# Editing a nanobody against a deazaflavin-dependent oxidoreductase

The target is a bacterial deazaflavin-dependent oxidoreductase of the nitroreductase family.

Target sequence: MLFGDEHVRRYEETDGEVGHIWQNDAPVLILTTTGRKTGQPRKFALIYQEHEGDYVIVASKSGADSHPGWYLNLQADPEVGVQVGADKFTARARTASSAEKAELWPKMVKVWPSYDEYQEKTDRDIPVVVLERG

Starting nanobody, numbered sequentially along the chain: QVQLVETGGGLVQPGGSLRLSCTASGFTLGEYDMNWVRQAPGKGLEWLSSILGRRGMILYADSVKGRFTISRDNAKNTLYLQMNSLQPDDTAVYFCAKLEVDSMNLDFDYWGQGTQVTVSS

Co-folded model of the target and the binder:
């Protein structure tokens, strides 16, 4: 089982043959953001779901009161790199509206039920991010 | 102030067992995703197991599944790792950690000093 930078490395080396499916059958993508402070690429392995040709991820930070760094990065520069299995592309990231979040949240909870608990732990409205493949 | 203190390490023969404990202070352990991670000599960090928040969903790395058991006692604010069938390549410093499991990120704002486990004949 893979975690952290080793997960990203193995995922990239194998075109997702290793690492695309994680615990609880959760599918995983690699997100590349531009570091808002350094300008350098920053890579993250994130649970996702596909929705109407787009990819959906959750900026939960396990229920912390602050946003994860990758979310702040994509707010600053919404043009992001995405790898899903062997498929590598650029996407435009956007935060789902409240109405969209209400529709997408149950889909994300289905693969990672802890998201409900994370939202309960914080007053932060946990962002749902849509990665639109141009 | 958040603190995690690991205990229960030691020297054990191959095939033996140890139970590690991690006592948390400054936060309620049962409300967060809690983890065991190890670092073998000269190696990087290896995630081993998690127990997730109030739901208590349990995850294992393939390398320890079937041999290690994570558990907790929320009344004592303590996390446990029961380690059975230990082999020399399990020799490492073992840490408990409060990690962001849903992003698979080993970002270590909150983890203990570790406890040494040595498996040798």
């Amino acid at each position: 089982m893979l975690f952290g930078d080793e997960h990203v490395r193995r995922y990239e080396e194998t075109d997702g043959e290793v690492g695309h499916i994680w615990q609880n059958d959760a599918p995983v993508l690699i997100l590349t953001t531009t570091g808002r402070k350094t300008g350098q690429p920053r890579k993250f392995a994130l649970i996702y779901q596909e929705h109407e040709g787009d990819y959906v991820i959750v900026a939960s930070k396990s229920g912390a009161d602050s946003h994860p760094g990758w979310y702040l990065n994509l707010q600053a520069d919404p043009e992001v790199g995405v790898q899903v299995g062997a498929d590598k592309f650029t996407a435009r990231a956007r935060t789902a509206s409240s109405a969209e979040k209400a529709e997408l949240w149950p889909k994300m909870v289905k693969v990672w039920p802890s998201y409900d608990e994370y939202q309960e732990k914080t007053d932060r409205d946990i962002p749902v991010v849509v990665l639109e493949r141009g | 102030q958040v603190q995690l203190v690991e205990t229960g390490g030691g020297l054990v023969q191959p095939g033996g067992s140890l139970r590690l404990s991690c006592t948390a202070s400054g936060f309620t352990l049962g409300e967060y995703d809690m983890n065991w991670v190890r670092q073998a000599p000269g190696k990087g960090l290896e995630w081993l197991s998690s127990i997730l928040g109030r739901r208590g969903m349990i995850l294992y790395a393939d390398s320890v599944k079937g041999r290690f058991t994570i558990s907790r006692d929320n009344a004592k604010n303590t996390l446990y790792l029961q380690m059975n069938s230990l082999q020399p390549d399990d020799t490492a410093v073992y840490f408990c950690a409060k990690l962001e499991v849903d992003s698979m990120n080993l970002d270590f704002d909150y983890w203990g000093q570790g406890t040494q486990v040595t498996v040798s004949s």

Every structure and binding effect described here comes from computation, not experiment.

## Step 1: Y32F and S103D

The binder's Tyr32 (CDR1) grazes target Lys121, and its Ser103 (CDR3) grazes target Ala45 and Leu46. Do Y32F and S103D leave binding increased, decreased or unchanged?

Prediction: Decreased, so the starting design remains the parent sequence. The variant cannot be placed reliably, though a charge beside nonpolar residues may be costly.

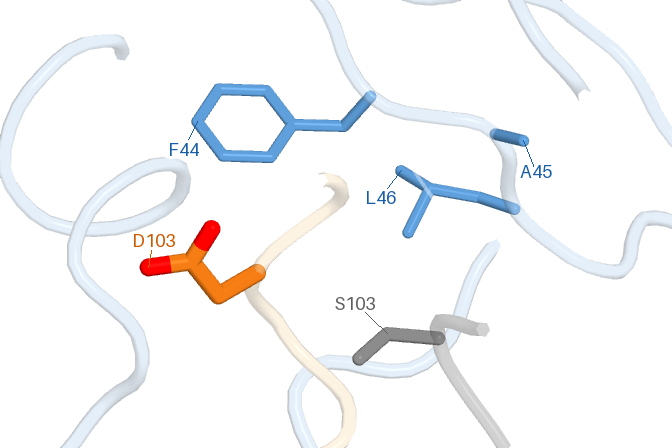
S103D overlaid on the parent's pose near target Phe44, Ala45 and Leu46, with the old side chain gray, the new orange and target residues blue. In every panel, a dashed line is a polar contact in that particular model; only those that persist from model to model count as bonds in the text.

## Step 2: Y32F and G53K

Binder Gly53 (CDR2) brushes target Glu117, on the same helix as Lys121. Is G53K with Y32F an upgrade?

Prediction: No, a downgrade, and both are dropped. The pose is uncertain; despite the nearby acid, lysine may not fit where glycine does.

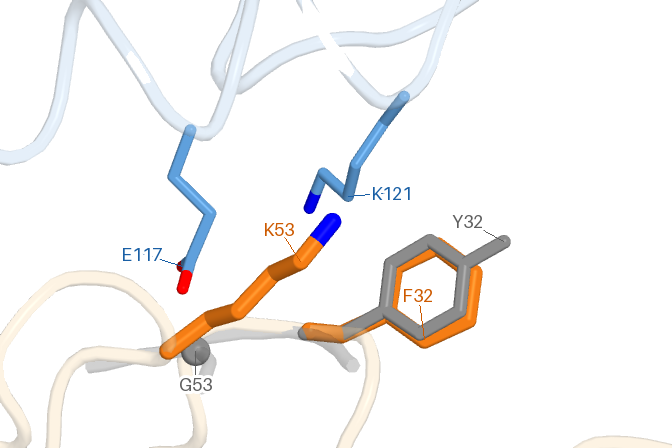
G53K and Y32F overlaid on the parent's pose, with target Glu117 and Lys121.

## Step 3: G53R and V101Y

Binder Val101 (CDR3) rests against target Trp22, while Gly53 skims target Glu117. What do G53R and V101Y do to the strength of the complex?

Prediction: They weaken it and are discarded. No dependable pose emerges, and either larger side chain could crowd the interface.

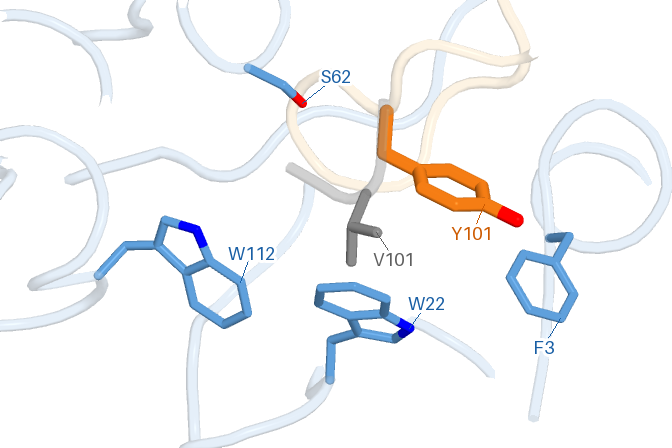
V101Y with target Phe3, Trp22, Ser62 and Trp112.

## Step 4: Y32P and R55T

Binder Arg55 (CDR2) lies against target Pro113 and hydrogen-bonds to its backbone, while its own backbone bonds to target Glu117. Would R55T, with Y32P near target Lys121, hurt the binder's grip?

Prediction: Yes, binding would weaken, so neither stays. Placement is unclear, but threonine may lack the reach, or proline may distort CDR1.

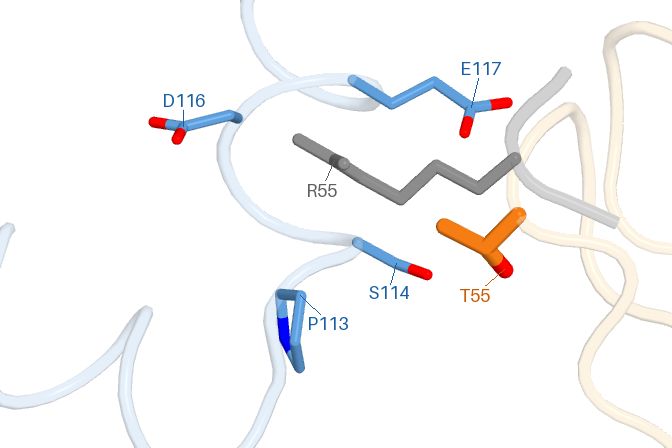
R55T with target Pro113, Ser114, Asp116 and Glu117.

## Step 5: R55V and D102W

Binder Asp102 (CDR3) hydrogen-bonds to target Ser60 and Ser62 amid Trp112, Tyr115 and Tyr118. How does binding respond to D102W, with R55V beside target Pro113?

Prediction: It decreases, and the parent sequence stands. The new contacts are uncertain, but both edits probably sacrifice side-chain hydrogen bonds.

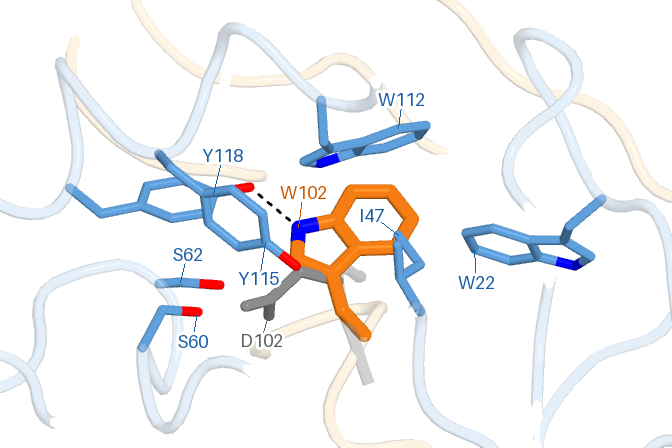
D102W with target Ser60, Ser62, Trp112, Tyr115 and Tyr118.

## Step 6: D102G and M104L

Binder Met104 (CDR3) nestles among target Phe3, His7, Trp22, Val28, Ala45 and Leu46, and Asp102 holds the target's serines. Is D102G with M104L an upgrade?

Prediction: No, a downgrade, and neither is kept. The pose is unresolved; glycine loses the carboxylate, and branched leucine may fit the pocket poorly.

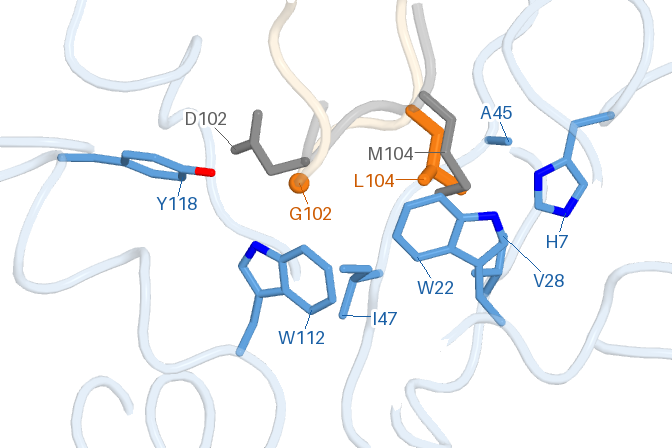
M104L and D102G with target His7, Trp22, Val28, Trp112 and Tyr118.

## Step 7: V101I and M104F

Binder Val101 and Met104 both lean on target Trp22 in that largely nonpolar patch. What do V101I and M104F do to the strength of the complex?

Prediction: They strengthen it, and both enter the parent sequence. Ile101 reaches target Phe3 as well as Trp22. Phe104 keeps a backbone hydrogen bond to target Gly4 and contacts His7, Trp22, Val28 and Ala45. Binder Trp47 and Leu99 gain contact with target Trp22 and Phe3, respectively. Fuller hydrophobic packing probably helps, though neither edit can be credited alone.

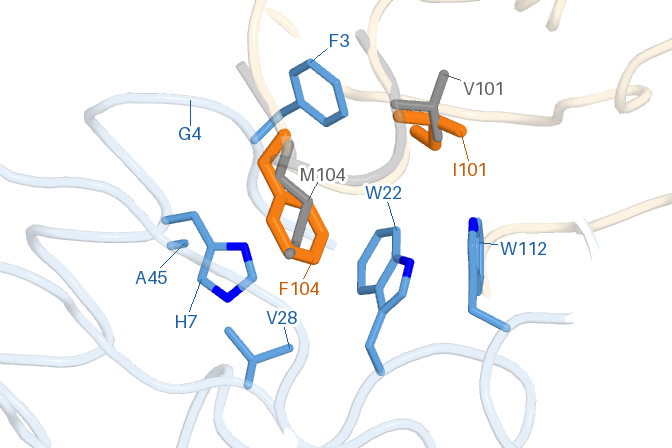
M104F and V101I with target Phe3, Gly4, His7 and Trp22.

## Step 8: Y32S and L52F

Binder Leu52 (CDR2) sits against target Trp112, and Tyr32 just reaches target Lys121. Would Y32S with L52F hurt the binder's grip?

Prediction: Yes, binding would weaken greatly, and both are rejected. No reliable pose is found; phenylalanine may crowd Trp112, or serine may leave CDR1 less supported.

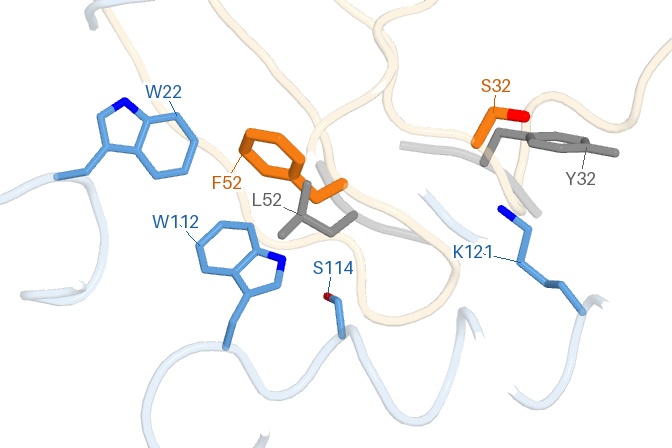
L52F and Y32S with target Trp22, Trp112, Ser114 and Lys121.

## Step 9: L52V and S103T

Binder Leu52 meets target Trp112, while Ser103 skims target Ala45 and Leu46. Do L52V and S103T leave binding increased, decreased or unchanged?

Prediction: Decreased, so neither stays. Val52 still meets Trp112 and Thr103 rests on Leu46, but binder Glu100 loses a salt bridge to target Lys61, which may explain the decline.

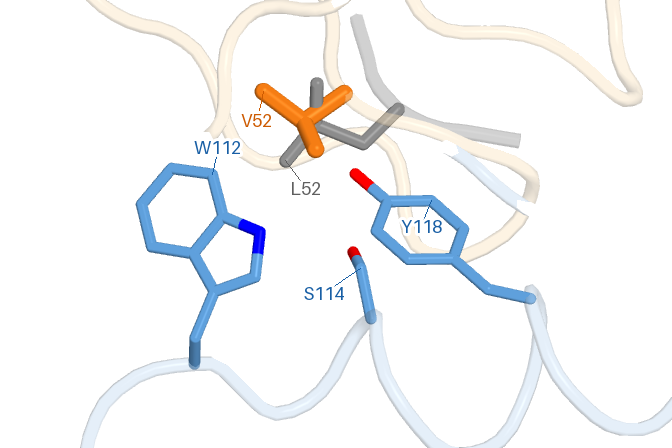
L52V with target Trp112, Ser114 and Tyr118.

## Step 10: Y32F and F104Y

Binder Phe104 occupies the pocket of target His7, Trp22, Val28 and Ala45. Is F104Y, with Y32F near target Lys121, an upgrade?

Prediction: No, a large downgrade, and both are dropped. The pose is uncertain, but this pocket may not accommodate a hydroxyl.

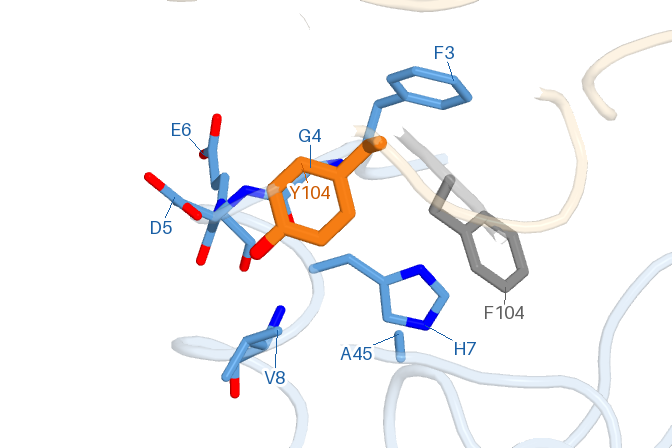
F104Y overlaid on the parent's pose, with target Phe3, Gly4, His7 and Ala45.

## Step 11: R54M and F104Y

Binder Arg54 (CDR2) forms a salt bridge with target Glu120 and a backbone hydrogen bond to Glu117. What does R54M, with the pocket edit F104Y, do to the complex?

Prediction: The pair weakens it greatly and is discarded. Placement is again unclear. Suspicion falls on the repeated F104Y, though losing the salt bridge could contribute.

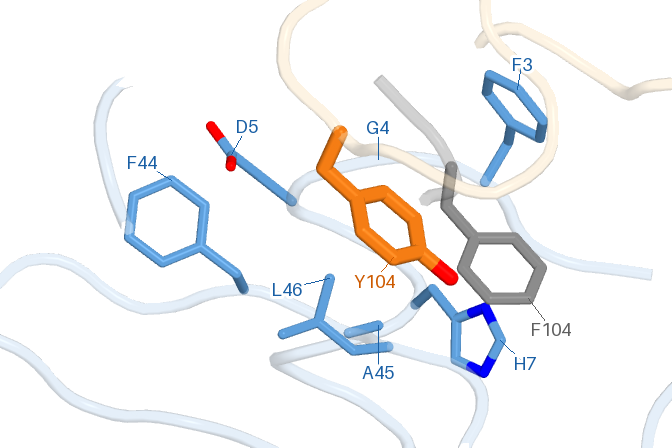
F104Y overlaid on the parent's pose, with target His7, Phe44, Ala45 and Leu46.

## Step 12: L52D and D102K

Binder Leu52 and Asp102 both touch target Trp112, and Asp102 bonds to target Ser60 and Ser62. Would L52D with D102K hurt the binder's grip?

Prediction: Yes, severely, so the parent sequence stands. No trustworthy pose remains. Charging a hydrophobic contact and reversing the charge beside the serines are both plausible causes.

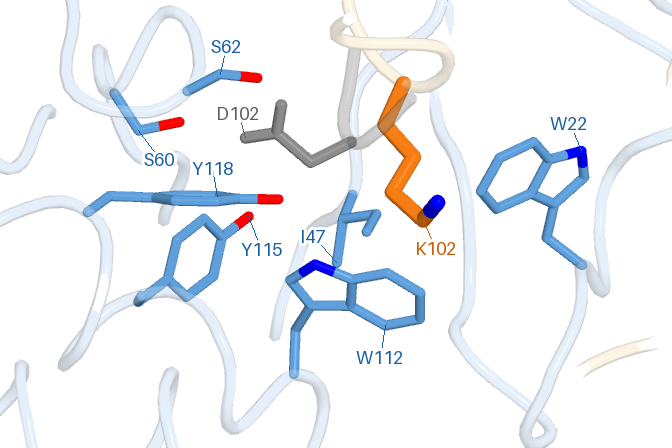
D102K with target Ser60, Ser62, Trp112 and Tyr118.

## Step 13: S103D and D107A

Binder Ser103 lightly touches target Ala45 and Leu46, while Asp107, also in the binder's CDR3, has no lasting target contact. Do S103D and D107A leave binding increased, decreased or unchanged?

Prediction: Greatly increased, and both join the parent sequence. The pose shifts: Asp103 lies against target Pro68 and hydrogen-bonds to the Gly69 backbone, while Ala107 grazes target Phe3 and Gly4. New hydrogen bonds link binder Asp33 to target Ser114, and binder Asn35 and Ser50 to target Gln23. Binder Leu59 and Tyr60 release Gln23, and Trp47 leaves target Trp22.

S103D was part of a losing pair in step 1, so any benefit probably depends on the surrounding sequence and the shifted pose.

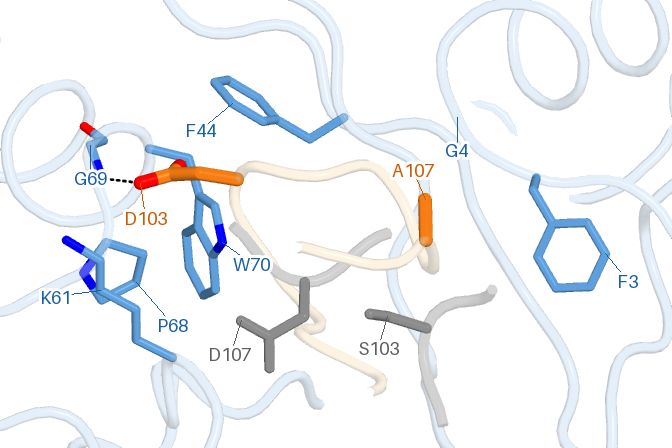
S103D and D107A, with the old binder overlaid on the new pose, near target Phe3, Gly4, Pro68 and Gly69.

## Step 14: E31N and Y32F

Binder Glu31 (CDR1) hydrogen-bonds through its backbone to target Lys121, on which Tyr32 now rests. Is E31N with Y32F an upgrade?

Prediction: No, more of a sidegrade, and it is not adopted. Both contacts persist, presumably because they need only the backbone and the ring.

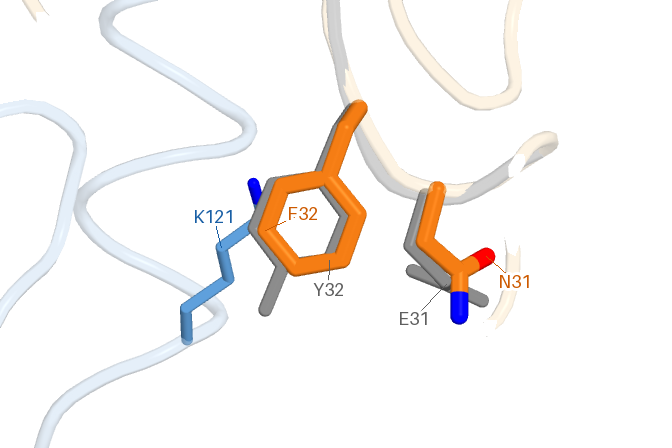
E31N and Y32F with target Lys121.

## Step 15: I101V and F108Y

Binder Ile101 now touches target Tyr115 and Tyr118 and bonds through its backbone to Ser62. Binder Phe108 (CDR3) meets target Phe3. What do I101V and F108Y do to the strength of the complex?

Prediction: Nothing notable, so neither is kept. Val101 still bonds to target Ser62 and touches Trp112 and Tyr118, Tyr108 retains target Phe3, and binder Asp102 trades some contacts. These conservative changes seem to balance out.

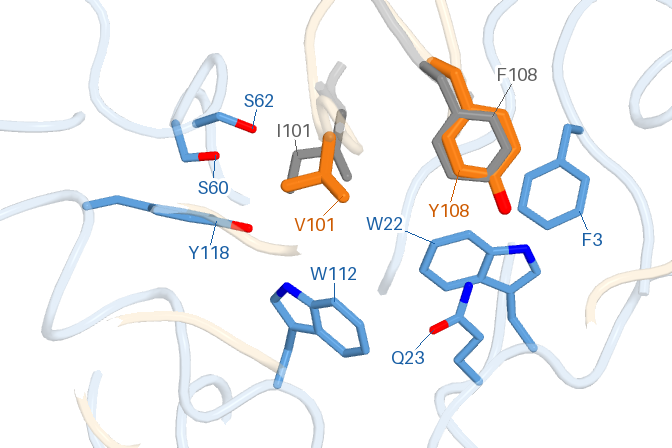
I101V and F108Y with target Phe3, Ser62, Trp112 and Tyr118.

## Step 16: D103A and F104E

Binder Asp103 engages target Pro68 and Gly69, while Phe104, since the shift, only brushes target Gly4. Would D103A with F104E hurt the binder's grip?

Prediction: No, it would improve it, and both are kept. Glu104 forms a salt bridge with target Arg42, while Ala103 skims target Phe44, Lys61, Pro68 and Trp70. Binder Ile101 gains contact with target Trp22 and backbone bonds to Lys61 and Ser62, although binder Asp102 loses some contacts with target Lys61 and Pro68. Moving the acid along the loop plausibly helps by giving it a charged partner, but the edits are not tested separately.

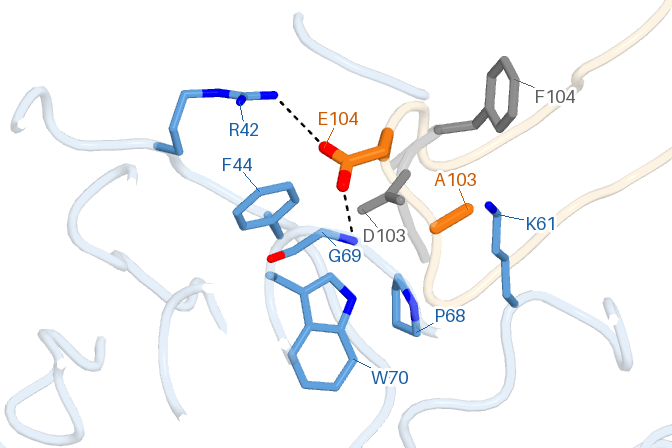
D103A and F104E with target Arg42, Phe44, Lys61, Pro68 and Trp70.

## What this target wants

The best design carries V101I, S103A, M104E and D107A and is predicted to bind far better than the start.

Final sequence: QVQLVETGGGLVQPGGSLRLSCTASGFTLGEYDMNWVRQAPGKGLEWLSSILGRRGMILYADSVKGRFTISRDNAKNTLYLQMNSLQPDDTAVYFCAKLEIDAENLAFDYWGQGTQVTVSS

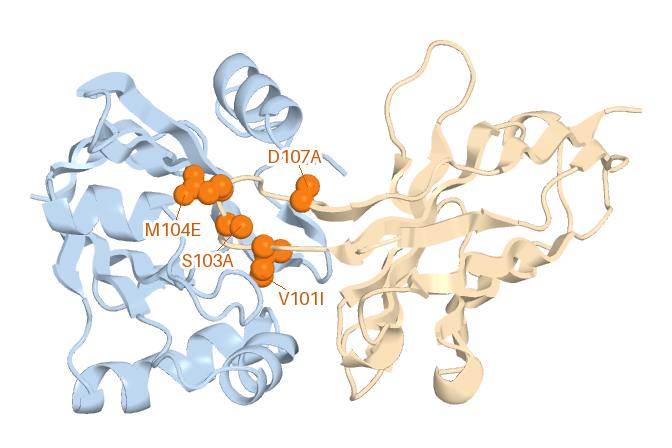
The final complex, with the target pale blue, the binder pale orange and side chains that differ from the start as orange spheres.

The predictions favor an interface centered on CDR3. Binder position 101 suits an aliphatic side chain among target Trp22, Trp112, Tyr115 and Tyr118. Position 102 suits aspartate, bonding to target Ser60 and Tyr115. In the final pose, alanines at 103 and 107 accompany an acid at 104 facing target Arg42.

Elsewhere, the favored design keeps binder Leu52 against target Trp112, and binder Arg54 and Arg55 opposite target Glu120 and Asp116. Small polar residues at binder positions 33, 35 and 50 supply hydrogen bonds, while 31, 32 and 108 appear to tolerate conservative changes.

The predictions argue against replacing binder Leu52, Arg54, Arg55 or Asp102, placing long basic residues at 53, or putting tyrosine at 101 or 104. Each warning rests on paired edits made before the pose shifted.